Reading binder substitutions against a DUF6673 protein

The target is a DUF6673 domain-containing protein from Eubacteriales, or possibly one domain of it: MKLTTGRIEIPIERDGENVGSLAFNPNDMAFVDRFYGLIGDFEAKEKEYQEKALALEENTETDSYGIPKNMKERLALLKDICGFLRGRIDYVFGDGVSQKVFGDANTLDMFEQFFDGIAPFIQQARVGKVEKYTGNRAQRRAAKVMK

The starting binder is a 94-residue miniprotein: MNIIYYFLNRILIKILAIFLLIAPNMSPEAKRKILRRLLRALKAIRKIAKEEGDDEDDEEEEEELERLIEMARRLIENPDSDEITKFAEEILSL

A model of the two together, with the target as the first chain:
Amino acid sequence: MKLTTGRIEIPIERDGENVGSLAFNPNDMAFVDRFYGLIGDFEAKEKEYQEKALALEENTETDSYGIPKNMKERLALLKDICGFLRGRIDYVFGDGVSQKVFGDANTLDMFEQFFDGIAPFIQQARVGKVEKYTGNRAQRRAAKVMK
Amino acid sequence: MNIIYYFLNRILIKILAIFLLIAPNMSPEAKRKILRRLLRALKAIRKIAKEEGDDEDDEEEEEELERLIEMARRLIENPDSDEITKFAEEILSL
Repeated sequence: MKLTTGRIEIPIERDGENVGSLAFNPNDMAFVDRFYGLIGDFEAKEKEYQEKALALEENTETDSYGIPKNMKERLALLKDICGFLRGRIDYVFGDGVSQKVFGDANTLDMFEQFFDGIAPFIQQARVGKVEKYTGNRAQRRAAKVMK
Repeated sequence: MNIIYYFLNRILIKILAIFLLIAPNMSPEAKRKILRRLLRALKAIRKIAKEEGDDEDDEEEEEELERLIEMARRLIENPDSDEITKFAEEILSL
């Protein structure tokens, strides 16, 4: 007896280098449930992070080079947000996934790239063979936003 | 603050769009809840993009955002529409 569970495998390239693959089953109800939990956890944290970011931006003091005096606090907030998102990705997709995909990089744009990158594989797995993902515009937009 | 909030909302709409693609047999009420959250996030992105827009690619993004906002409004009125999958795919192309 041969069984196919619907597991998909996505090759991952970071900065031109193959760093392995990401495997999961988008048809697995446990996966869907964890993904739903990601939405709830994100919504709970978004308000906190928005309030913290606003408070930091209200302080406009700069040093003699024009750098915000609270730059360390701004960087710490970014690291906190990235750590939260990495933890949620590891919960949904598996332990060690965020480290494999992102390495040591901490930018918010990487997380958007991650979800953009898995979308075509999910679409093919769930919608069937006749529909195609068109990613050229998304790729250009992602590259531009990174600047 | 606006750049962090901008990216958080862009990440959120991708998460919500993927959920629309993977979640089976959602009730119309559940679909409306996801769509209203998408609409709110799209409006937040549009607001920030208008405040920060400074080139022709930003104008193209604003036009796409307006179209997606209109789609979201229509889908909230008819959440069982076959167009919900197309909408999610277009969000993921944004």

All structures and binding effects here are computed predictions, not measurements.

The first step changes the binder from L to I at position 8, A to F at 23 and L to I at 92. The old residues touch target F42, V32 (faintly) and A119, respectively. Is this a downgrade from the parent sequence?

Prediction: No, an upgrade, and it becomes the parent. Both isoleucines keep the old contacts, while F23 settles against target V32. Covering that hydrophobic side chain may help, though no substitution is tested alone.

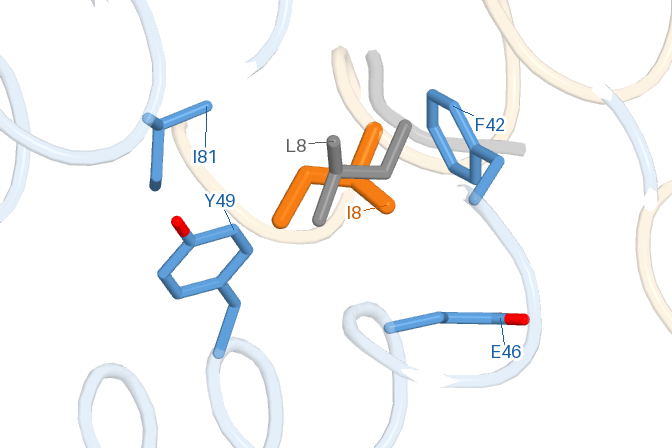
L to I at binder position 8 near target F42, with the old side chain gray, the new orange and target residues blue. Only one of the repeated predictions is pictured each time, with dashes for its possible hydrogen bonds; the text goes by what most predictions agree on, which may be fewer bonds.

Next come L to K at position 12 and L to Y at 16, where the leucines touch target F42 and I39. True or false: these boost affinity.

Prediction: False; affinity goes down. Binder K12 trades target F42 for a salt bridge to E46, and Y16 keeps I39 while hydrogen-bonding to E43. These polar gains apparently bring no net benefit, and either substitution could be responsible.

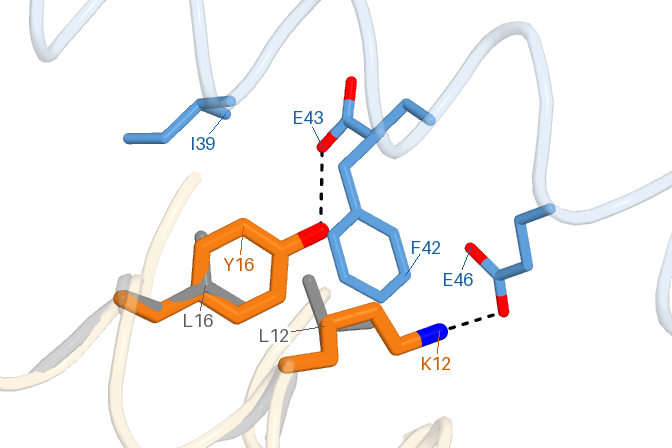
The substitutions at 12 and 16 beside target I39, F42, E43 and E46.

Take R to Q at position 10, F to Y at 19 and D to K at 57. Binder R10 pairs with target E112, F19 touches F35, Y36 and I39, and D57 has no lasting partner. What would you expect to happen to binding?

Prediction: It probably weakens greatly. No reliable bound arrangement emerges. Losing a salt bridge or putting a hydroxyl into a hydrophobic patch could be the cause.

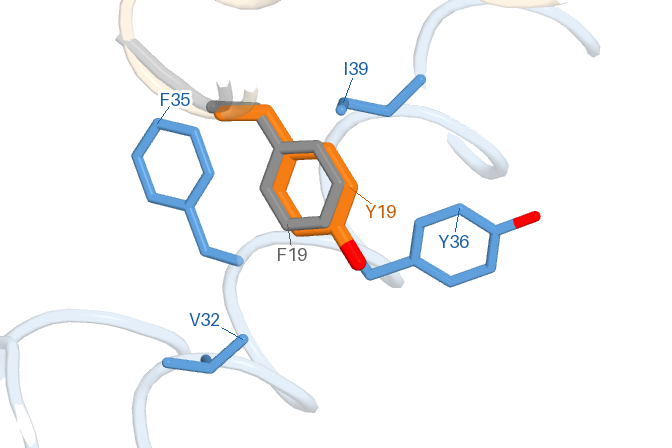
F to Y at 19 among target V32, F35, Y36 and I39.

Consider E to A at position 60, E to D at 64 and E to D at 90. Only binder E60 even grazes the target, at K147. Does this variant hold on more tightly?

Prediction: Seemingly not; its grip stays similar, and the parent is kept. None of the new residues makes steady contact, as suits positions outside the interface.

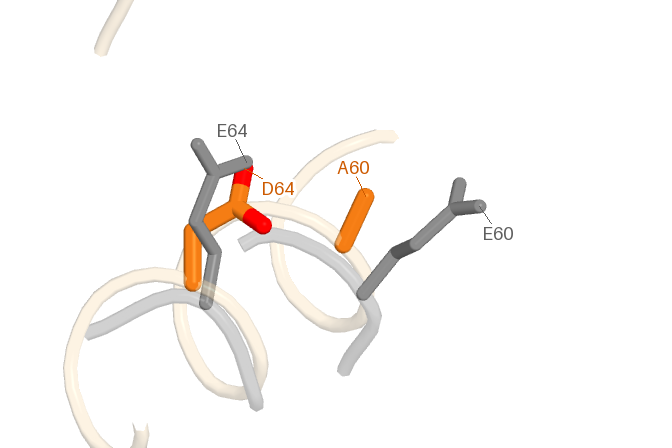
The substitutions at 60 and 64, old binder overlaid on new, with no target residue nearby.

Now L to K at position 12 joins I to L at 15. Binder L12 touches target F42, and I15 sits among F35, L38, I39, F42 and F115. Does this disrupt association?

Prediction: No, association is promoted, and both substitutions carry forward. Binder K12 lies along target F42 and E43 and forms a salt bridge with E46, while L15 keeps its pocket apart from F35. Binder I4 shifts onto target L77 and I81. Lysine's hydrocarbon stem and charged tip suit this border between oily and acidic surfaces, but its mixed results suggest that the accompanying substitution matters.

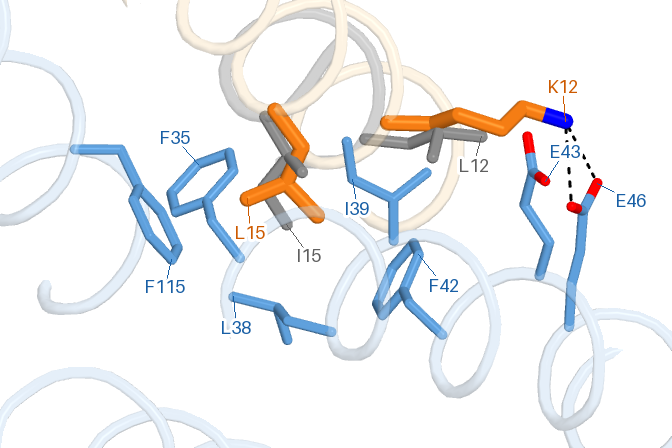
The substitutions at 12 and 15 near target L38, I39, F42, E46 and F115.

Try M to S at position 1, F to E at 19 and I to F at 92. Binder M1 brushes target E57, F19 covers V32, F35, Y36 and I39, and I92 touches A119. Is this a downgrade?

Prediction: No, essentially a lateral move, and it is not kept. The binder docks differently, with S1 at target Q123, E19 at L108 and F92 at E46 and Q50. The tie therefore does not show that the original hydrophobic patch tolerates glutamate.

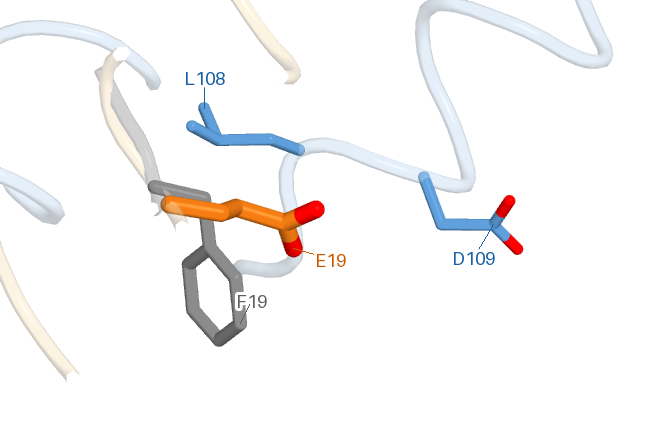
F to E at 19 near target L108 and D109, with the old binder overlaid.

This step makes L to Q at position 21 and R to K at 37. Binder L21 touches target Q123 and bonds through its backbone to R126; R37 bonds to Y36 and pairs with E43. True or false: affinity rises.

Prediction: False; affinity stays level, so the parent stands. The backbone bond and salt bridge both survive, which may explain the tolerance.

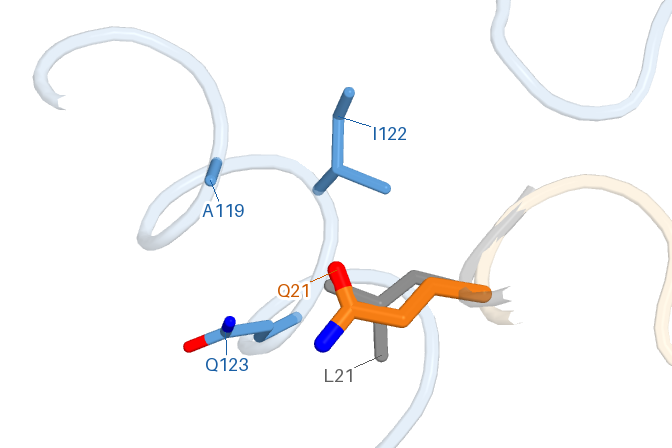
L to Q at 21 beside target A119, I122 and Q123.

Take F to Y at position 7, I to L at 8 and I to L at 22. Binder F7 touches target L85, L108 and F111; I8 touches F42 and E46; I22 touches V32, F35 and I122, with a backbone bond to R126. What should happen to binding?

Prediction: It probably weakens. The binder relocates, putting Y7 at target I39, L8 at F35 and L22 near L78. Even conservative substitutions may together spoil a close fit.

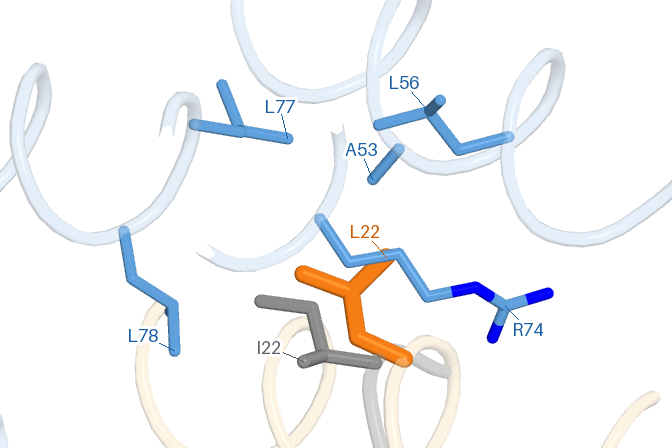
I to L at 22 near target A53, L56, R74 and L78, with the old binder overlaid.

Consider I to M at position 8 and K to R at 14. Binder I8 rests on target F42 and E46, and K14 forms salt bridges with E112 and D116. Does the variant hold on more tightly?

Prediction: Seemingly not; its grip stays similar, and the parent remains. Those contacts persist, and binder R14 also reaches target F115. Either positive side chain appears to suit this acidic pair.

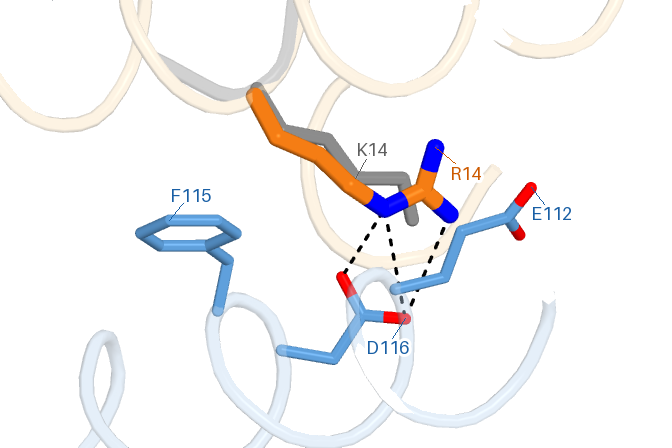
K to R at 14 beside target E112, F115 and D116.

Next are R to L at position 10, which pairs with target E112, and L to F at 15, which nestles among target L38, I39, F42 and F115. Is association disrupted?

Prediction: Yes, severely, with no dependable docking. Leucine cannot form the salt bridge, and phenylalanine may overfill the pocket; their effects cannot be separated.

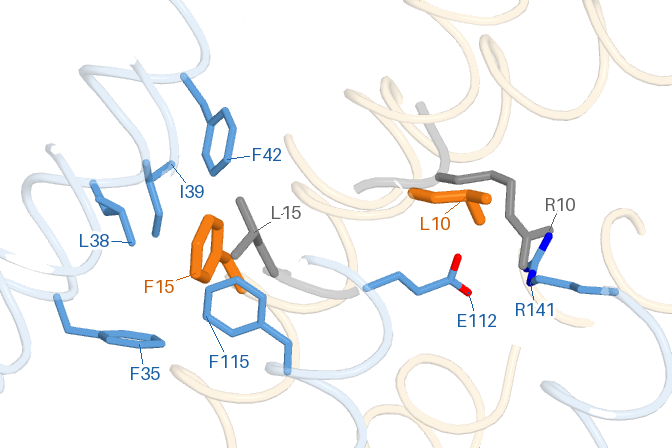
The substitutions at 10 and 15 near target L38, F42, E112 and F115.

Try Y to F at position 5 and L to F at 21. Binder Y5 touches target Q50, while L21 meets Q123 and R126. Is this a downgrade?

Prediction: No, about even, and the parent is retained. The new rings keep target Q50 and Q123, though the backbone bond to R126 goes. Neither that bond nor the tyrosine hydroxyl seems essential.

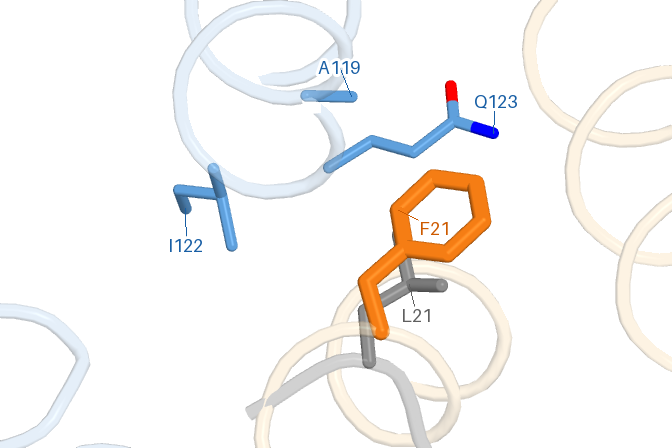
L to F at 21 beside target A119, I122 and Q123.

Now come I to M at position 11 and I to E at 22. Binder I11 touches target F42, F111, E112 and F115, and I22 lies against V32, F35 and I122. True or false: these boost affinity.

Prediction: False; affinity falls. Binder M11 keeps the same partners, but E22 loses target F35 and the backbone bond to R126, sitting among F31, V32 and I122. A charge in such oily surroundings is the likelier cost.

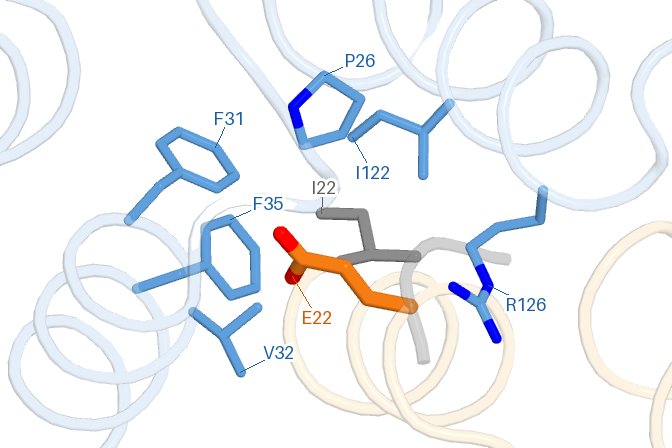
I to E at 22 among target F31, V32, F35 and I122.

Take M to N at position 1, I to Y at 4 and I to F at 8. Binder M1 grazes target E57, I4 fits among A53, L77, L78 and I81, and I8 touches F42 and E46. What do you expect of binding?

Prediction: It probably weakens. The binder shifts, and none of the new residues holds a steady contact. The rings may be too bulky for this end of the helix to seat.

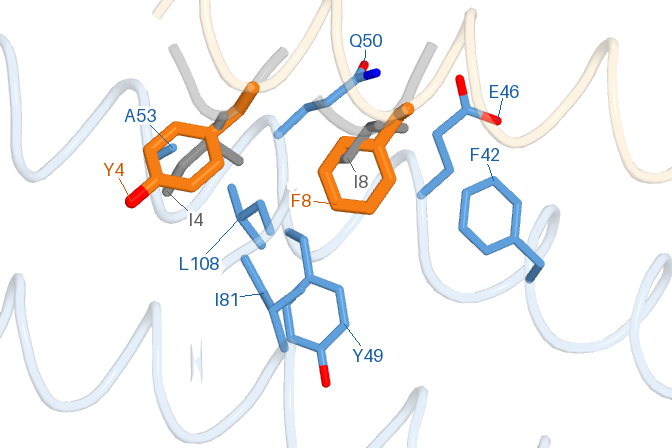
The substitutions at 4 and 8 near target F42, Y49, A53 and I81.

Consider I to F at position 4, from that same pocket, and F to Y at 7, which touches target L85, L108 and F111. Does this variant grip more tightly?

Prediction: Seemingly not; its grip loosens. The binder docks another way, with F4 on target F35 and I122 and Y7 on I39. The original sites may resist extra bulk or a hydroxyl.

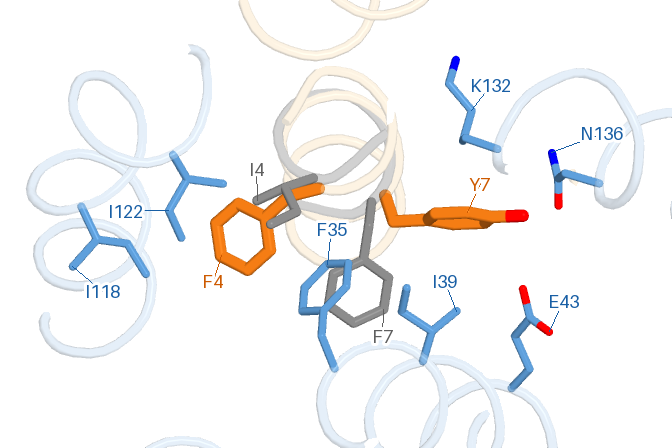
The substitutions at 4 and 7 near target F35, I39 and I122, with the old binder overlaid.

This step makes L to Y at position 15, I to E at 22 and F to M at 23. Binder L15 occupies the pocket by target L38 and F115, I22 touches V32, F35 and I122, and F23 covers M29 and V32. Is association disrupted?

Prediction: Yes, badly. The binder shifts: Y15 loses target L38, E22 loses V32 and F35, and M23 loses M29. A new salt bridge from binder E22 to target R126 apparently cannot repay the lost hydrophobic packing.

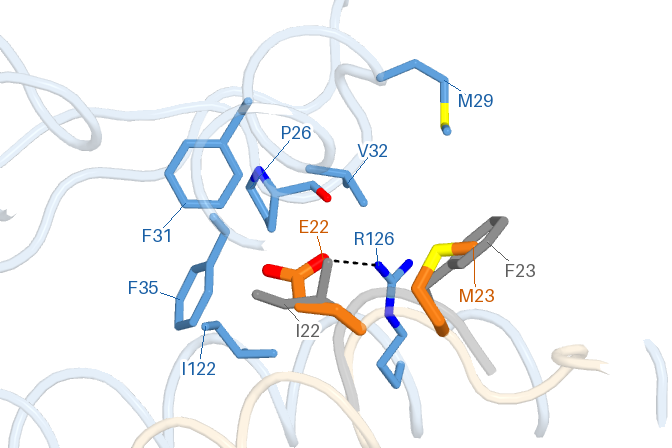
The substitutions at 22 and 23 near target M29, V32, I122 and R126.

Try I to F at position 4, Y to R at 5 and I to H at 92. Binder I4 sits by target L77 and I81, Y5 touches Q50, and I92 touches A119. Is this a downgrade?

Prediction: Yes, a large one. The binder again docks differently, with F4 on target F35 and I122, R5 bonded to Q123 and H92 to E46. Every ring tried at position 4 accompanies displacement, suggesting a size limit.

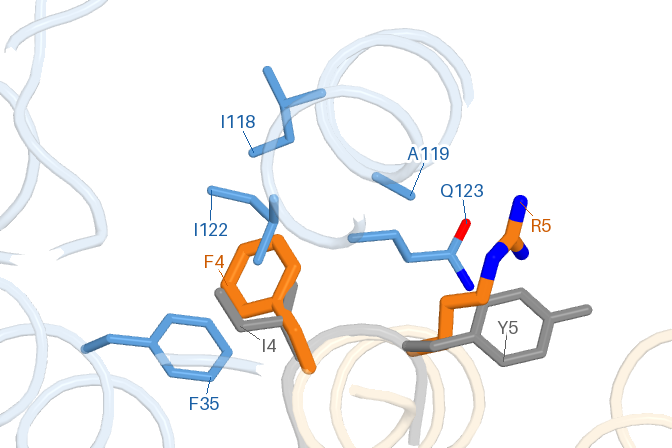
The substitutions at 4 and 5 near target F35, I122 and Q123, with the old binder overlaid.

Next come F to W at position 7, I to L at 11 and L to P at 16. Binder F7 touches target L85, L108 and F111; I11 touches F42, F111, E112 and F115; L16 touches I39. True or false: affinity improves.

Prediction: False; it drops. Binder W7 leaves target L85 and F111 for D109 and E112, L11 loses F115, and P16 scarcely reaches I39. Tryptophan may fit poorly, and proline may distort the helix.

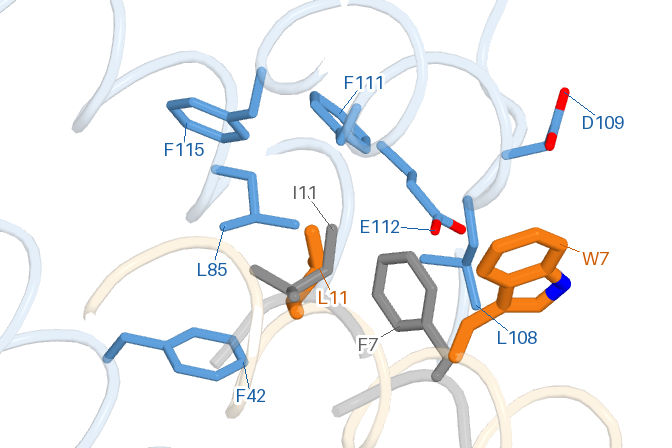
The substitutions at 7 and 11 near target L85, L108, F111 and F115.

Take Y to V at position 5, I to L at 11 and I to L at 18. Binder Y5 touches target Q50, I11 lies between F42 and F115, and I18 touches F35, F115 and A119. What would you expect of binding?

Prediction: It probably strengthens, and all three are kept. Binder V5 adds target L54, L11 trades F111 for L85, and L18 adds I118. Binder N9 also bonds to target Q50, and K12 pairs with E43. Closer hydrophobic packing may explain the gain, though leucine at 11 also appeared in a weaker variant and earns no separate credit.

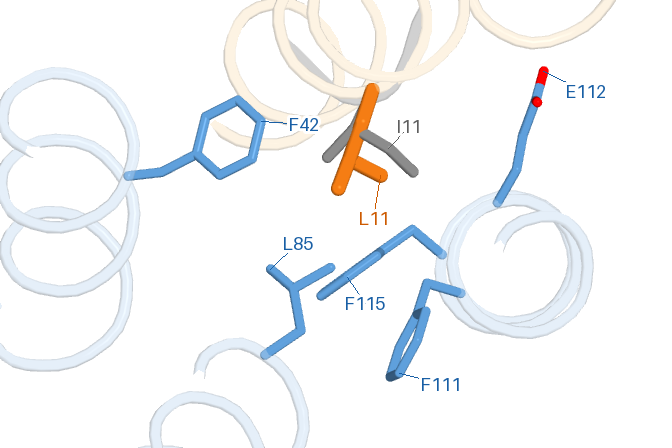
I to L at 11 among target F42, L85, F111, E112 and F115.

This is the best design overall, predicted to bind far better than the start: MNIIVYFINRLKIKLLALFLLIFPNMSPEAKRKILRRLLRALKAIRKIAKEEGDDEDDEEEEEELERLIEMARRLIENPDSDEITKFAEEIISL

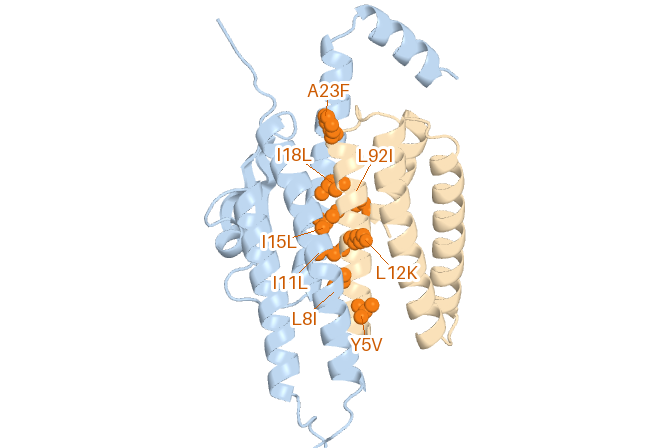
The final complex, target pale blue and binder pale orange, with side chains that differ from the start as orange spheres.

The predictions favor a helix that lays a hydrophobic stripe along the target. Medium aliphatic side chains suit binder position 4 (by target L77 and I81), 8, 11 and 15 (around F42), and 18 and 22 (by F35). Phenylalanine suits binder position 7, by target L85 and F111, and 19 and 23, by V32. Positive charges flank the stripe, with binder R10 and K14 facing target E112 and D116, and K12 and R37 facing the acidic patch around E43. Position 21 seems permissive.

The predictions disfavor rings at binder positions 4 and 15, tyrosine or tryptophan at 7, glutamate at 22, proline within the helix and loss of R10. Each was tried alongside other substitutions, so these cautions remain inferences.